# Design review: a minibinder for a Faecalibacterium SpoVT-AbrB domain-containing protein

The target is a SpoVT-AbrB domain-containing protein from Faecalibacterium, possibly one domain of it.

Target sequence: MEKKFNIVVGEDGTVKLPDAVLEKLEVKPGEEVRFEVDDNFYAVRLLSRIEAERLDYLNWMHNKHCPSIEEMIAESRKQATQNIVISRILDGMPAEKIAEDYEVSLDYVKQLAHQLKMDIEEAKAKARKETESS

Starting binder sequence: GPSDEEKEEAIQKLESLLKDADATAEEFKEVLSVLEDNFDELKSVLRSALRNAMLSDDPTYQYNFHKQLLKMMEADPGAKERLLKTS

In silico complex, binder last:
């Protein structure tokens, strides 16, 4: 794909994006793009909505809002505890043993088991409803 | 101070200790002492290890990693304080 395009700006300020640019961005007519201007170089960067969201996430991670090690430890601990408890529930381990082995309250284990059961029943109901609608 | 090779060996040892349920507090203290003057590098290594643990699909590894991480921080409270300081 060519990387440079000369585009005519219309009298109303509009521009027509080359088809190669639309294909590269995977953007259809009517869809939104982000228009970013670099004041230091008077440059313009065009981003698809998906790429703009990905760039915002990377910026959050990189410098401006990068989580502290403390925040990462807390989130990682929360995820690890939940994941091991769910895994042991699915393995059929008794809730009392899970609570003892992984040093969590029995109520926490029962709450996760209940939520997991509700999520499974919701998924079954959705699948049956979609089958009946076809 | 420690050579680049000694620092790299200490980093590899730290990563190994975080996976070893039998790792001792003294082993963590020894490794952290080698990296004492390189806390920015240590922070970077810990961020990578935490990310890898969070992306792992192995719940046993994730849980054991955090048990060992807590053991490391309890073994060296001075290092814990410096690691948790954000700026």
């Amino acid at each position: 794909m060519e990387k440079k395009f000369n585009i005519v700006v219309g009298e109303d300020g509009t521009v027509k994006l080359p088809d190669a640019v639309l294909e590269k961005l995977e953007v259809k007519p009517g869809e939104e793009v982000r228009f970013e201007v670099d004041d230091n170089f008077y440059a313009v960067r065009l981003l698809s909505r998906i790429e703009a969201e990905r760039l915002d996430y990377l910026n959050w991670m990189h410098n401006k809002h990068c989580p502290s090690i403390e925040e990462m430890i807390a989130e990682s601990r929360k995820q690890a505890t939940q994941n091991i408890v769910i895994s042991r529930i699915l393995d059929g381990m008794p809730a009392e043993k899970i609570a003892e082995d992984y040093e969590v309250s029995l109520d926490y284990v029962k709450q996760l088991a209940h939520q997991l059961k509700m999520d499974i029943e919701e998924a079954k109901a959705k699948a049956r409803k979609e089958t009946e609608s076809s | 101070g420690p050579s680049d090779e000694e620092k790299e060996e200490a980093i590899q040892k730290l990563e190994s200790l975080l996976k070893d349920a039998d790792a001792t507090a003294e082993e963590f203290k020894e490794v952290l002492s080698v990296l004492e003057d390189n806390f920015d590098e240590l922070k970077s290594v810990l961020r990578s290890a935490l990310r890898n643990a969070m992306l792992s699909d192995d719940p046993t590894y994730q849980y054991n990693f955090h048990k060992q991480l807590l053991k490391m921080m309890e073994a060296d409270p001075g290092a814990k304080e410096r690691l948790l300081k954000t700026s």

All structures and binding outcomes here are computed predictions, not measurements.

## 1. Positions 62, 63 and 84

Changing the binder's glutamine 62 to leucine, tyrosine 63 to histidine and leucine 84 to alanine is predicted to destabilize the complex severely. In the starting binder's fourth helix, Gln62 hydrogen-bonds to target Asn83 and Tyr63 rests on target Ile84 and Tyr102; in its fifth, Leu84 meets target Glu70. The variant cannot be placed reliably, so the cause is unresolved. The starting sequence remains the working design.

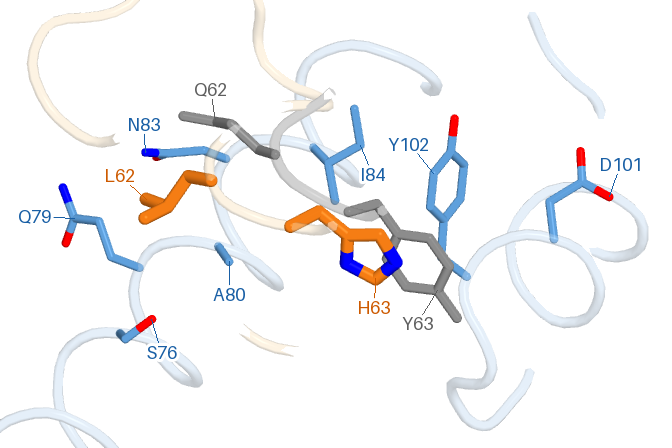
Glutamine 62 to leucine and tyrosine 63 to histidine near target Asn83, Ile84 and Tyr102, with old side chains gray, new ones orange and target residues blue. These views use one predicted model apiece and draw its polar contacts as dashes; only those that persist from model to model count as bonds in the text.

## 2. Position 50

The edit of leucine 50 to histidine gives a variant predicted to bind worse. Leu50, in the binder's third helix, lies against target Met72 and Ile73. The new binding geometry is uncertain, but a polar ring probably suits this hydrophobic patch poorly.

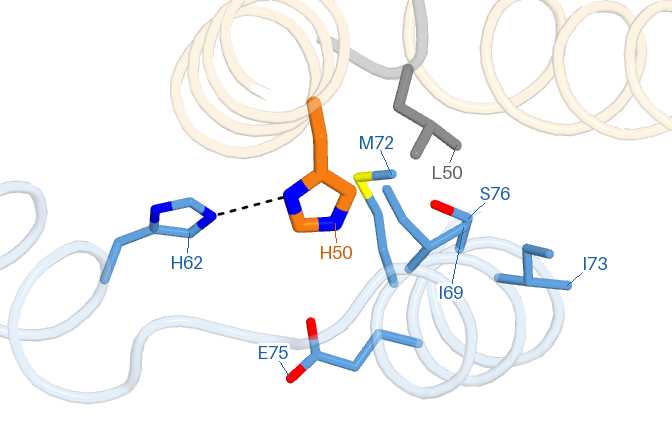
Leucine 50 to histidine, with target Met72 and Ile73.

## 3. Positions 49 and 60

Together, alanine 49 to glutamate and threonine 60 to aspartate are predicted to stabilize the complex. On the fourth helix, Asp60 turns a hydrogen bond with target Arg88 into a salt bridge. Binder position 49 has no consistent partner before or after, so the new charge pair is the likelier explanation, though it is not isolated here. Both edits enter the working design.

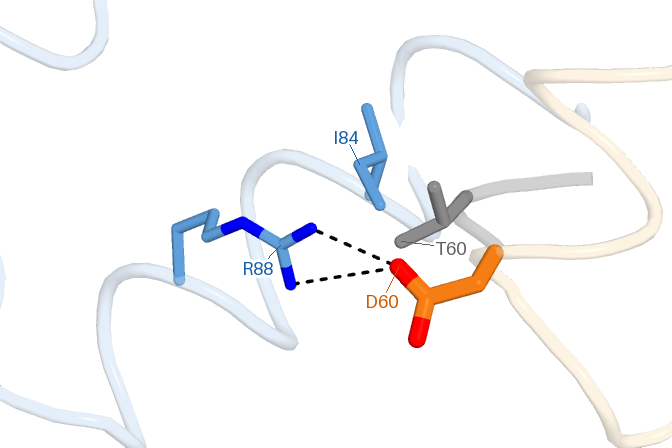
Threonine 60 to aspartate, with target Ile84 and Arg88.

## 4. Positions 54 and 60

With methionine 54 to lysine and aspartate 60 to threonine, the variant is predicted to bind worse. The third helix's Met54 lies against target Glu75, Ser76 and Gln79, whereas lysine finds no lasting contact. Thr60 reduces the salt bridge with target Arg88 to a hydrogen bond. Either loss could be responsible.

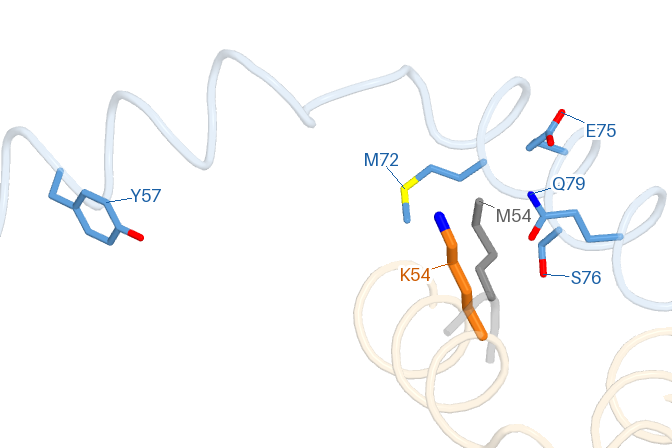
Methionine 54 to lysine, with target Glu75, Ser76 and Gln79.

## 5. Position 60

On its own, aspartate 60 to alanine is predicted to destabilize the complex. Alanine only grazes target Ile84 and Arg88, and the salt bridge disappears. This isolates the value of binder Asp60 and suggests that its negative charge matters opposite the arginine.

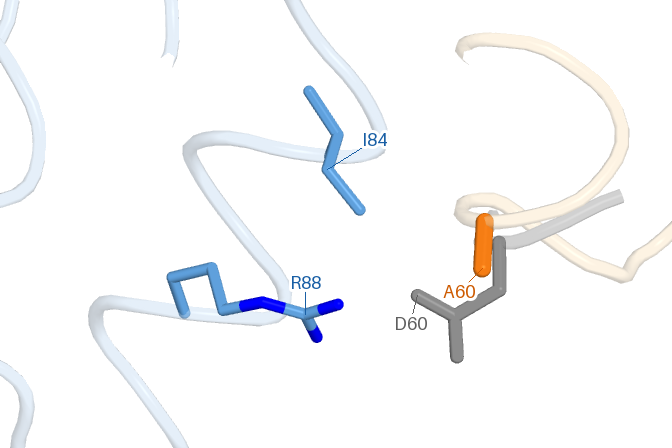
Aspartate 60 to alanine, with target Ile84 and Arg88.

## 6. Position 70

The variant carrying leucine 70 to aspartate is predicted to bind better. Leucine at this fourth-helix site has no stable target contact, while aspartate forms a salt bridge with target Arg77. Binder His66 also gains a hydrogen bond to that arginine's backbone, although binder Met54 loses its packing against target Gln79. Charge pairing probably drives the gain, and Asp70 joins the working design.

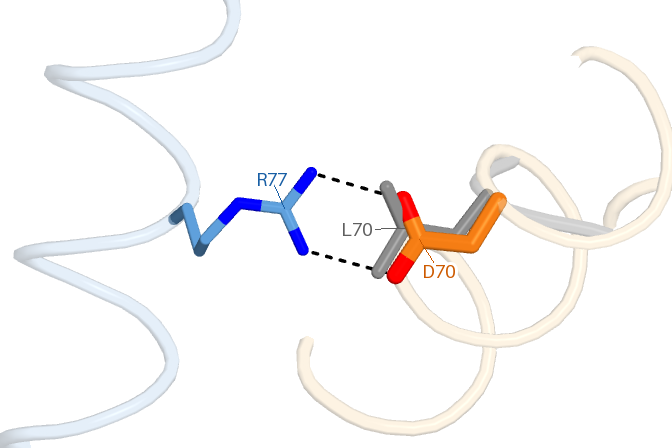
Leucine 70 to aspartate beside target Arg77, with the old binder overlaid on the new pose.

## 7. Positions 54, 62 and 69

Combining methionine 54 to threonine, glutamine 62 to methionine and leucine 69 to methionine is predicted to destabilize the complex greatly. The shorter Thr54 gives up most of methionine's contact with target Leu58, Glu75 and Ser76, plus a backbone hydrogen bond to target Gln79. Met62 still covers target Ala80 but lacks the amide that bonded to target Asn83. Met69 keeps the contact with target Ile73, making the other edits the stronger suspects.

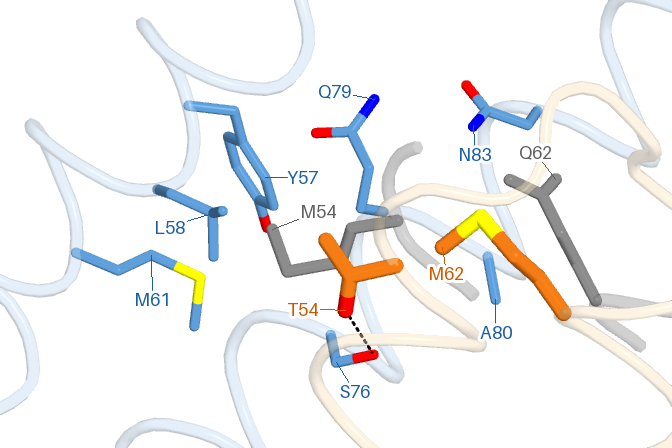
Methionine 54 to threonine and glutamine 62 to methionine, with target Leu58, Ser76, Gln79 and Asn83.

## 8. Positions 46 and 47

After leucine 46 to phenylalanine and arginine 47 to lysine, both in the third helix, the design is predicted to bind worse. Either residue at 46 merely brushes target Ile69. Lys47 preserves the charge and the packing against target Ile69 and Met72, but loses the hydrogen bond to the target's Pro67 backbone. Charge alone may not substitute for arginine's reach and shape.

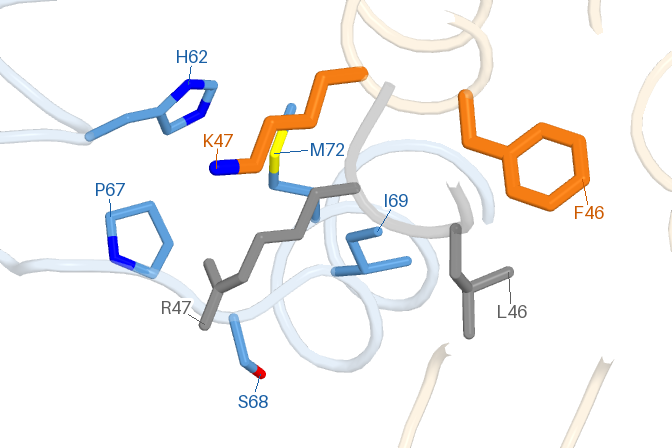
Leucine 46 to phenylalanine and arginine 47 to lysine, with target Pro67, Ile69 and Met72.

## 9. Positions 47 and 83

Pairing arginine 47 to phenylalanine with leucine 83 to glutamate is predicted to destabilize the complex. Phe47 meets target His62 and Met72, leaving Pro67 and Ile69, while Glu83 in the fifth helix loses a faint contact with target Ile69. The binder shifts, and a new salt bridge from its Lys67 to target Glu103 apparently fails to compensate.

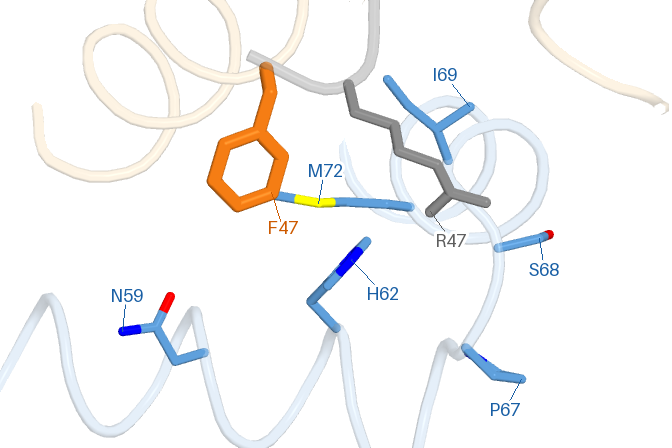
Arginine 47 to phenylalanine, with target His62, Pro67 and Met72.

## 10. Positions 50, 52 and 55

A variant with leucine 50 to isoleucine, asparagine 52 to tyrosine and leucine 55 to alanine is predicted to bind better. Ile50 retains target Met72 and Ile73. Tyr52 reaches target Glu36, Arg45 and Leu55, where asparagine had no regular partner. Ala55 trades target Leu58 for target Arg54 and Leu55, making a backbone hydrogen bond to that arginine.

Binder Glu49 now forms a salt bridge with target Arg45, though binder Lys19 brings a like charge nearby, and binder Arg51 gains packing against target Asn59. A larger ring and a smaller neighbor may seat the third helix more closely, but their contributions cannot be separated. All three edits pass into the working design.

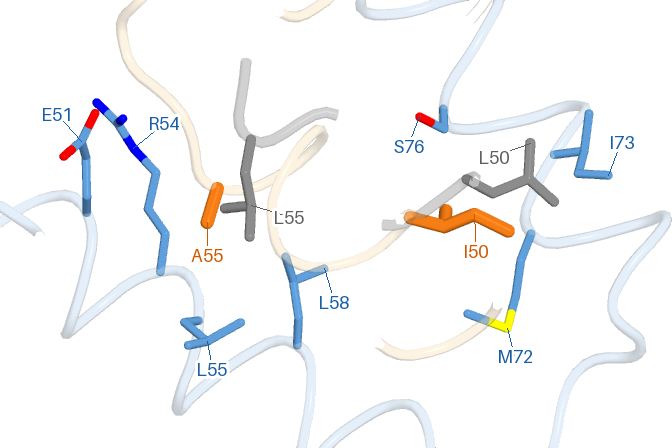
Leucine 50 to isoleucine and leucine 55 to alanine, with target Arg54, Leu55, Met72 and Ile73.

## 11. Positions 19 and 70

Introducing lysine 19 to glutamate and aspartate 70 to tryptophan is predicted to destabilize the complex. Glu19, in the first helix, removes the like charge near target Arg45 without gaining a partner. Trp70 leans on target Arg77 but cannot form a salt bridge. The binder also moves, costing its Arg51 the contact with target Asn59. These losses seem to outweigh any relief of repulsion.

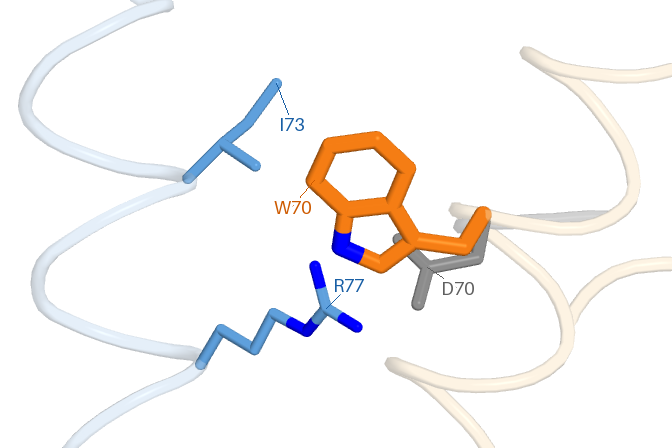
Aspartate 70 to tryptophan, with target Ile73 and Arg77.

## 12. Positions 47, 51 and 63

With arginine 47 to valine, arginine 51 to glutamate and tyrosine 63 to phenylalanine, the variant is predicted to bind far worse. Val47 keeps target Met72 but loses Ile69. Glu51 abandons the hydrogen bonds to target Asn59 and His62 and touches Met61 instead. As the binder shifts, its Glu49 and Tyr52 release target Arg45. Phe63 preserves tyrosine's packing, which points toward the third-helix edits.

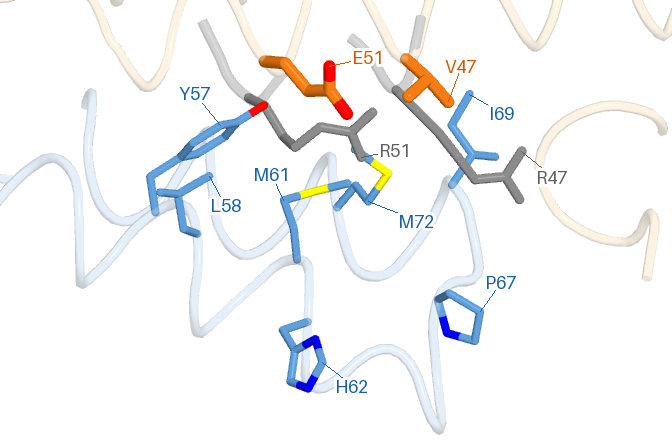
Arginine 47 to valine and arginine 51 to glutamate, with target Met61, His62, Ile69 and Met72.

## 13. Positions 55 and 66

The edits alanine 55 to glutamine and histidine 66 to glutamine are predicted to destabilize the complex. Gln55 loses alanine's hold on target Arg54 and Leu55, perhaps because it is too large to sit so close. Gln66 keeps the hydrogen bonds to target Ser76 and Arg77, but not the ring's packing against target Ile73 and Ser76. Binder Glu49 also loses its salt bridge.

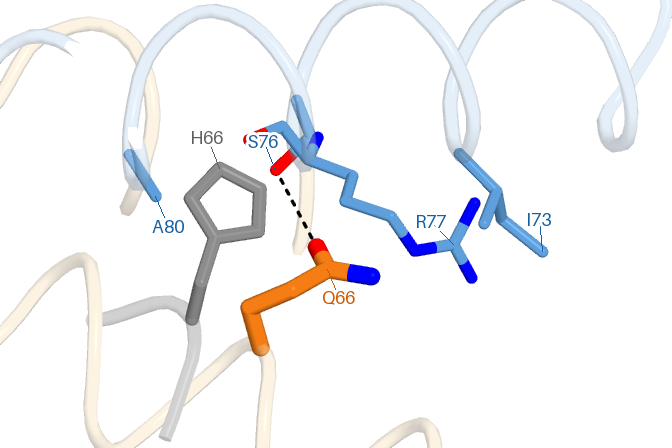
Histidine 66 to glutamine, with target Ile73, Ser76 and Arg77.

## 14. Positions 43 and 63

Predicted binding is essentially unchanged by lysine 43 to methionine and tyrosine 63 to lysine. Met43, in the third helix, still touches target Ile69, and Lys63 still lies along target Ile84 and Tyr102. Lysine's hydrocarbon stem can apparently stand in for the ring. Neither edit is kept.

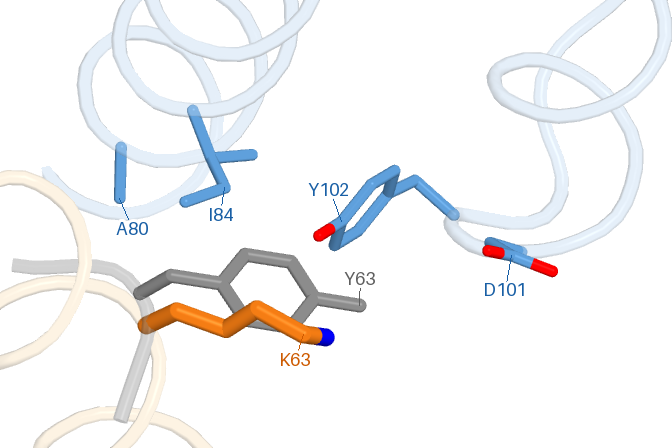
Tyrosine 63 to lysine, with target Ile84, Asp101 and Tyr102.

## 15. Position 43

The variant with lysine 43 to phenylalanine is predicted to bind about as well as the working design. The ring only skims target Ile69, where lysine made fuller contact, suggesting that this interaction contributes little. Lys43 stays.

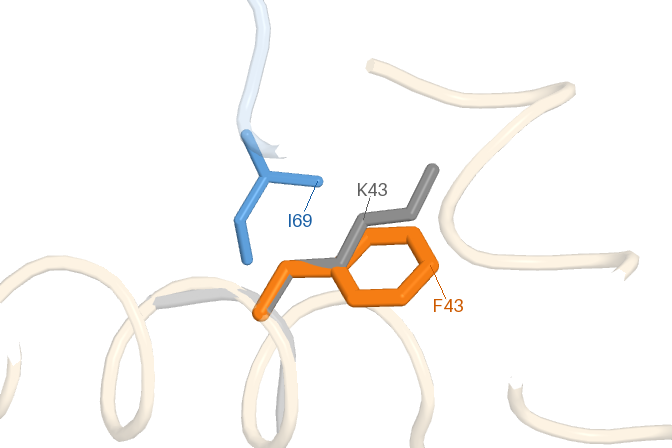
Lysine 43 to phenylalanine, with target Ile69.

## 16. Positions 52, 54 and 62

Together, asparagine replacing tyrosine 52, methionine 54 to proline and glutamine 62 to phenylalanine are predicted to destabilize the complex sharply. Binder positions 52 and 54 both disengage, and Phe62 meets target Gln79 and Ala80 without bonding to Asn83. The binder shifts and its Glu49 salt bridge breaks. Proline, lacking a backbone amide hydrogen, may also distort the third helix.

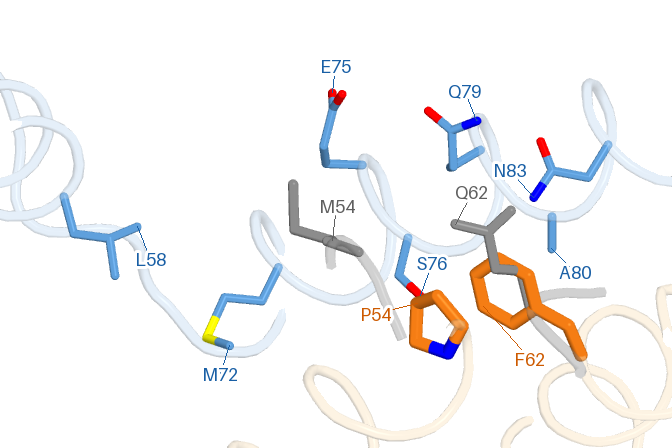
Methionine 54 to proline and glutamine 62 to phenylalanine, with target Leu58, Gln79, Ala80 and Asn83.

## 17. Positions 47, 62 and 84

Carrying arginine 47 to leucine, glutamine 62 to leucine and leucine 84 to valine, this variant is predicted to bind worse. Each new side chain keeps its predecessor's packing partners. However, Leu62 cannot hydrogen-bond to target Asn83, and binder Arg51 loses target Leu58 and Asn59. Packing alone seems not to replace these polar contacts.

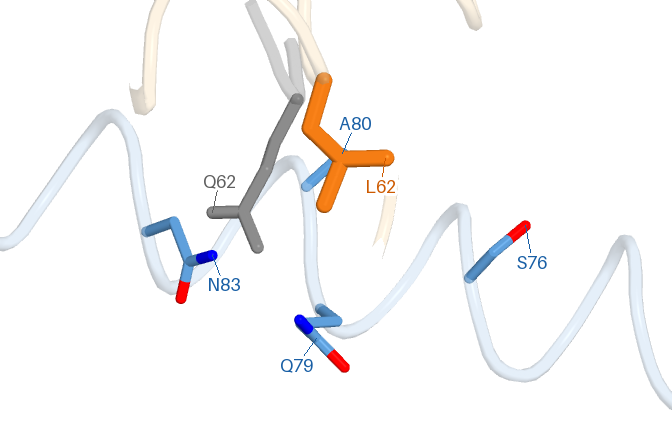
Glutamine 62 to leucine, with target Gln79, Ala80 and Asn83.

## 18. Positions 52, 54 and 66

Editing tyrosine 52 to asparagine, methionine 54 to proline and histidine 66 to valine yields a variant predicted to bind much worse. Positions 52 and 54 again disengage as the binder moves. Val66 touches target Ser76 and Arg77 without histidine's hydrogen bonds. The similar result in variant 16 casts suspicion on the shared edits without separating them.

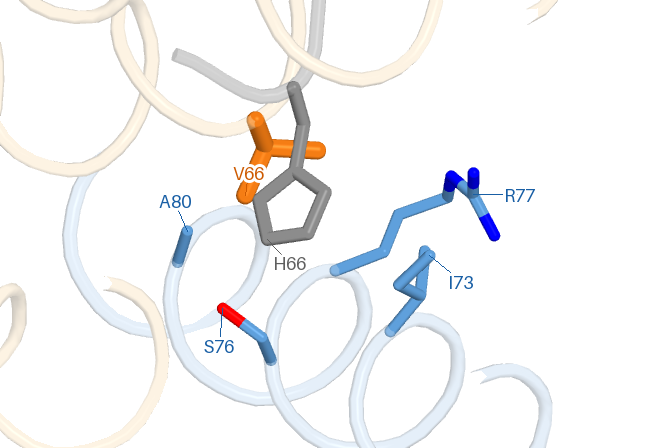
Histidine 66 to valine, with target Ile73, Ser76 and Arg77.

## 19. Positions 15, 51 and 57

The combination of glutamate 15 to isoleucine, arginine 51 to glutamine and aspartate 57 to glutamine leaves predicted stability about the same. Ile15 removes a first-helix negative charge near target Asp38. Gln51 packs less but keeps the hydrogen bonds to target Asn59 and His62. In the binder's loop, Gln57 loses a salt bridge with target Arg54, removes a like charge beside target Glu51 and hydrogen-bonds to target Ser48. Gains and losses may cancel, and the edits are not adopted.

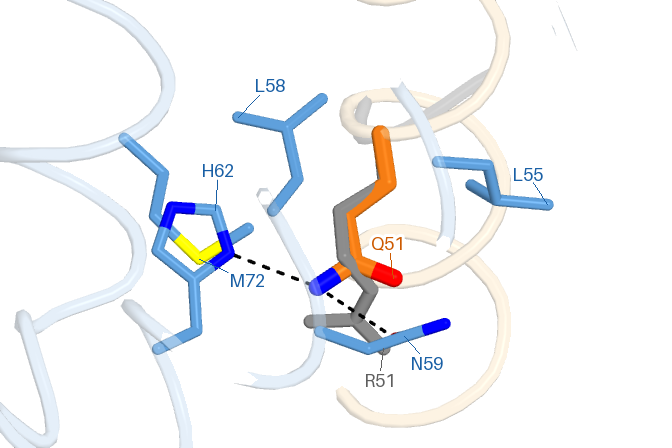
Arginine 51 to glutamine, with target Leu58, Asn59 and His62.

## The resulting design and what the target favors

Variant 10 is the best overall and is predicted to bind far better than the starting design. Its accumulated edits leave Glu49, Ile50, Tyr52, Ala55, Asp60 and Asp70.

Final binder sequence: GPSDEEKEEAIQKLESLLKDADATAEEFKEVLSVLEDNFDELKSVLRSEIRYAMASDDPDYQYNFHKQLDKMMEADPGAKERLLKTS

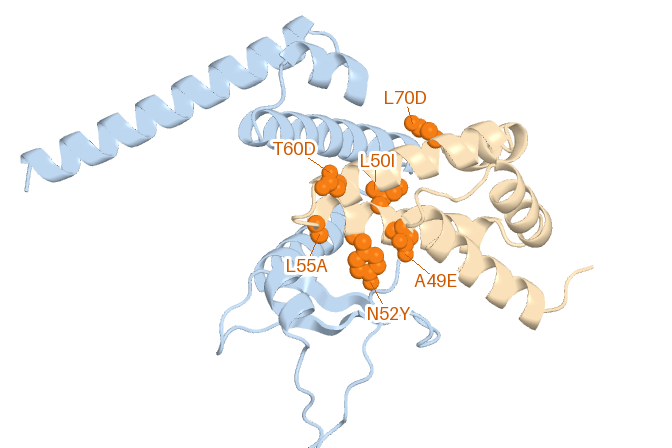
The final complex, with the target pale blue, the binder pale orange and side chains that differ from the start as orange spheres.

The predictions favor an interface carried by the binder's third and fourth helices. The clearest preference, supported by single edits, is for aspartates at binder positions 60 and 70, opposite target Arg88 and Arg77. Position 50 favors an aliphatic side chain, leucine or isoleucine, over histidine against target Met72 and Ile73.

Evidence from combined edits is less specific. It favors a large aromatic Tyr52 with a small Ala55, an arrangement in which binder Glu49 pairs with target Arg45. It also supports keeping the long side chains of binder Arg47 and Met54, and hydrogen-bonding groups at binder positions 51, 62 and 66: arginine or possibly glutamine toward target Asn59 and His62, glutamine toward target Asn83, and histidine toward target Ser76 and Arg77. Binder position 43 appears tolerant, and 63 may need packing more than an aromatic ring.

The predictions argue against removing either aspartate and, more tentatively, against hydrophobic replacements for Gln62, a negative charge at 51, a bulky residue at 55 or proline at 54 of the binder.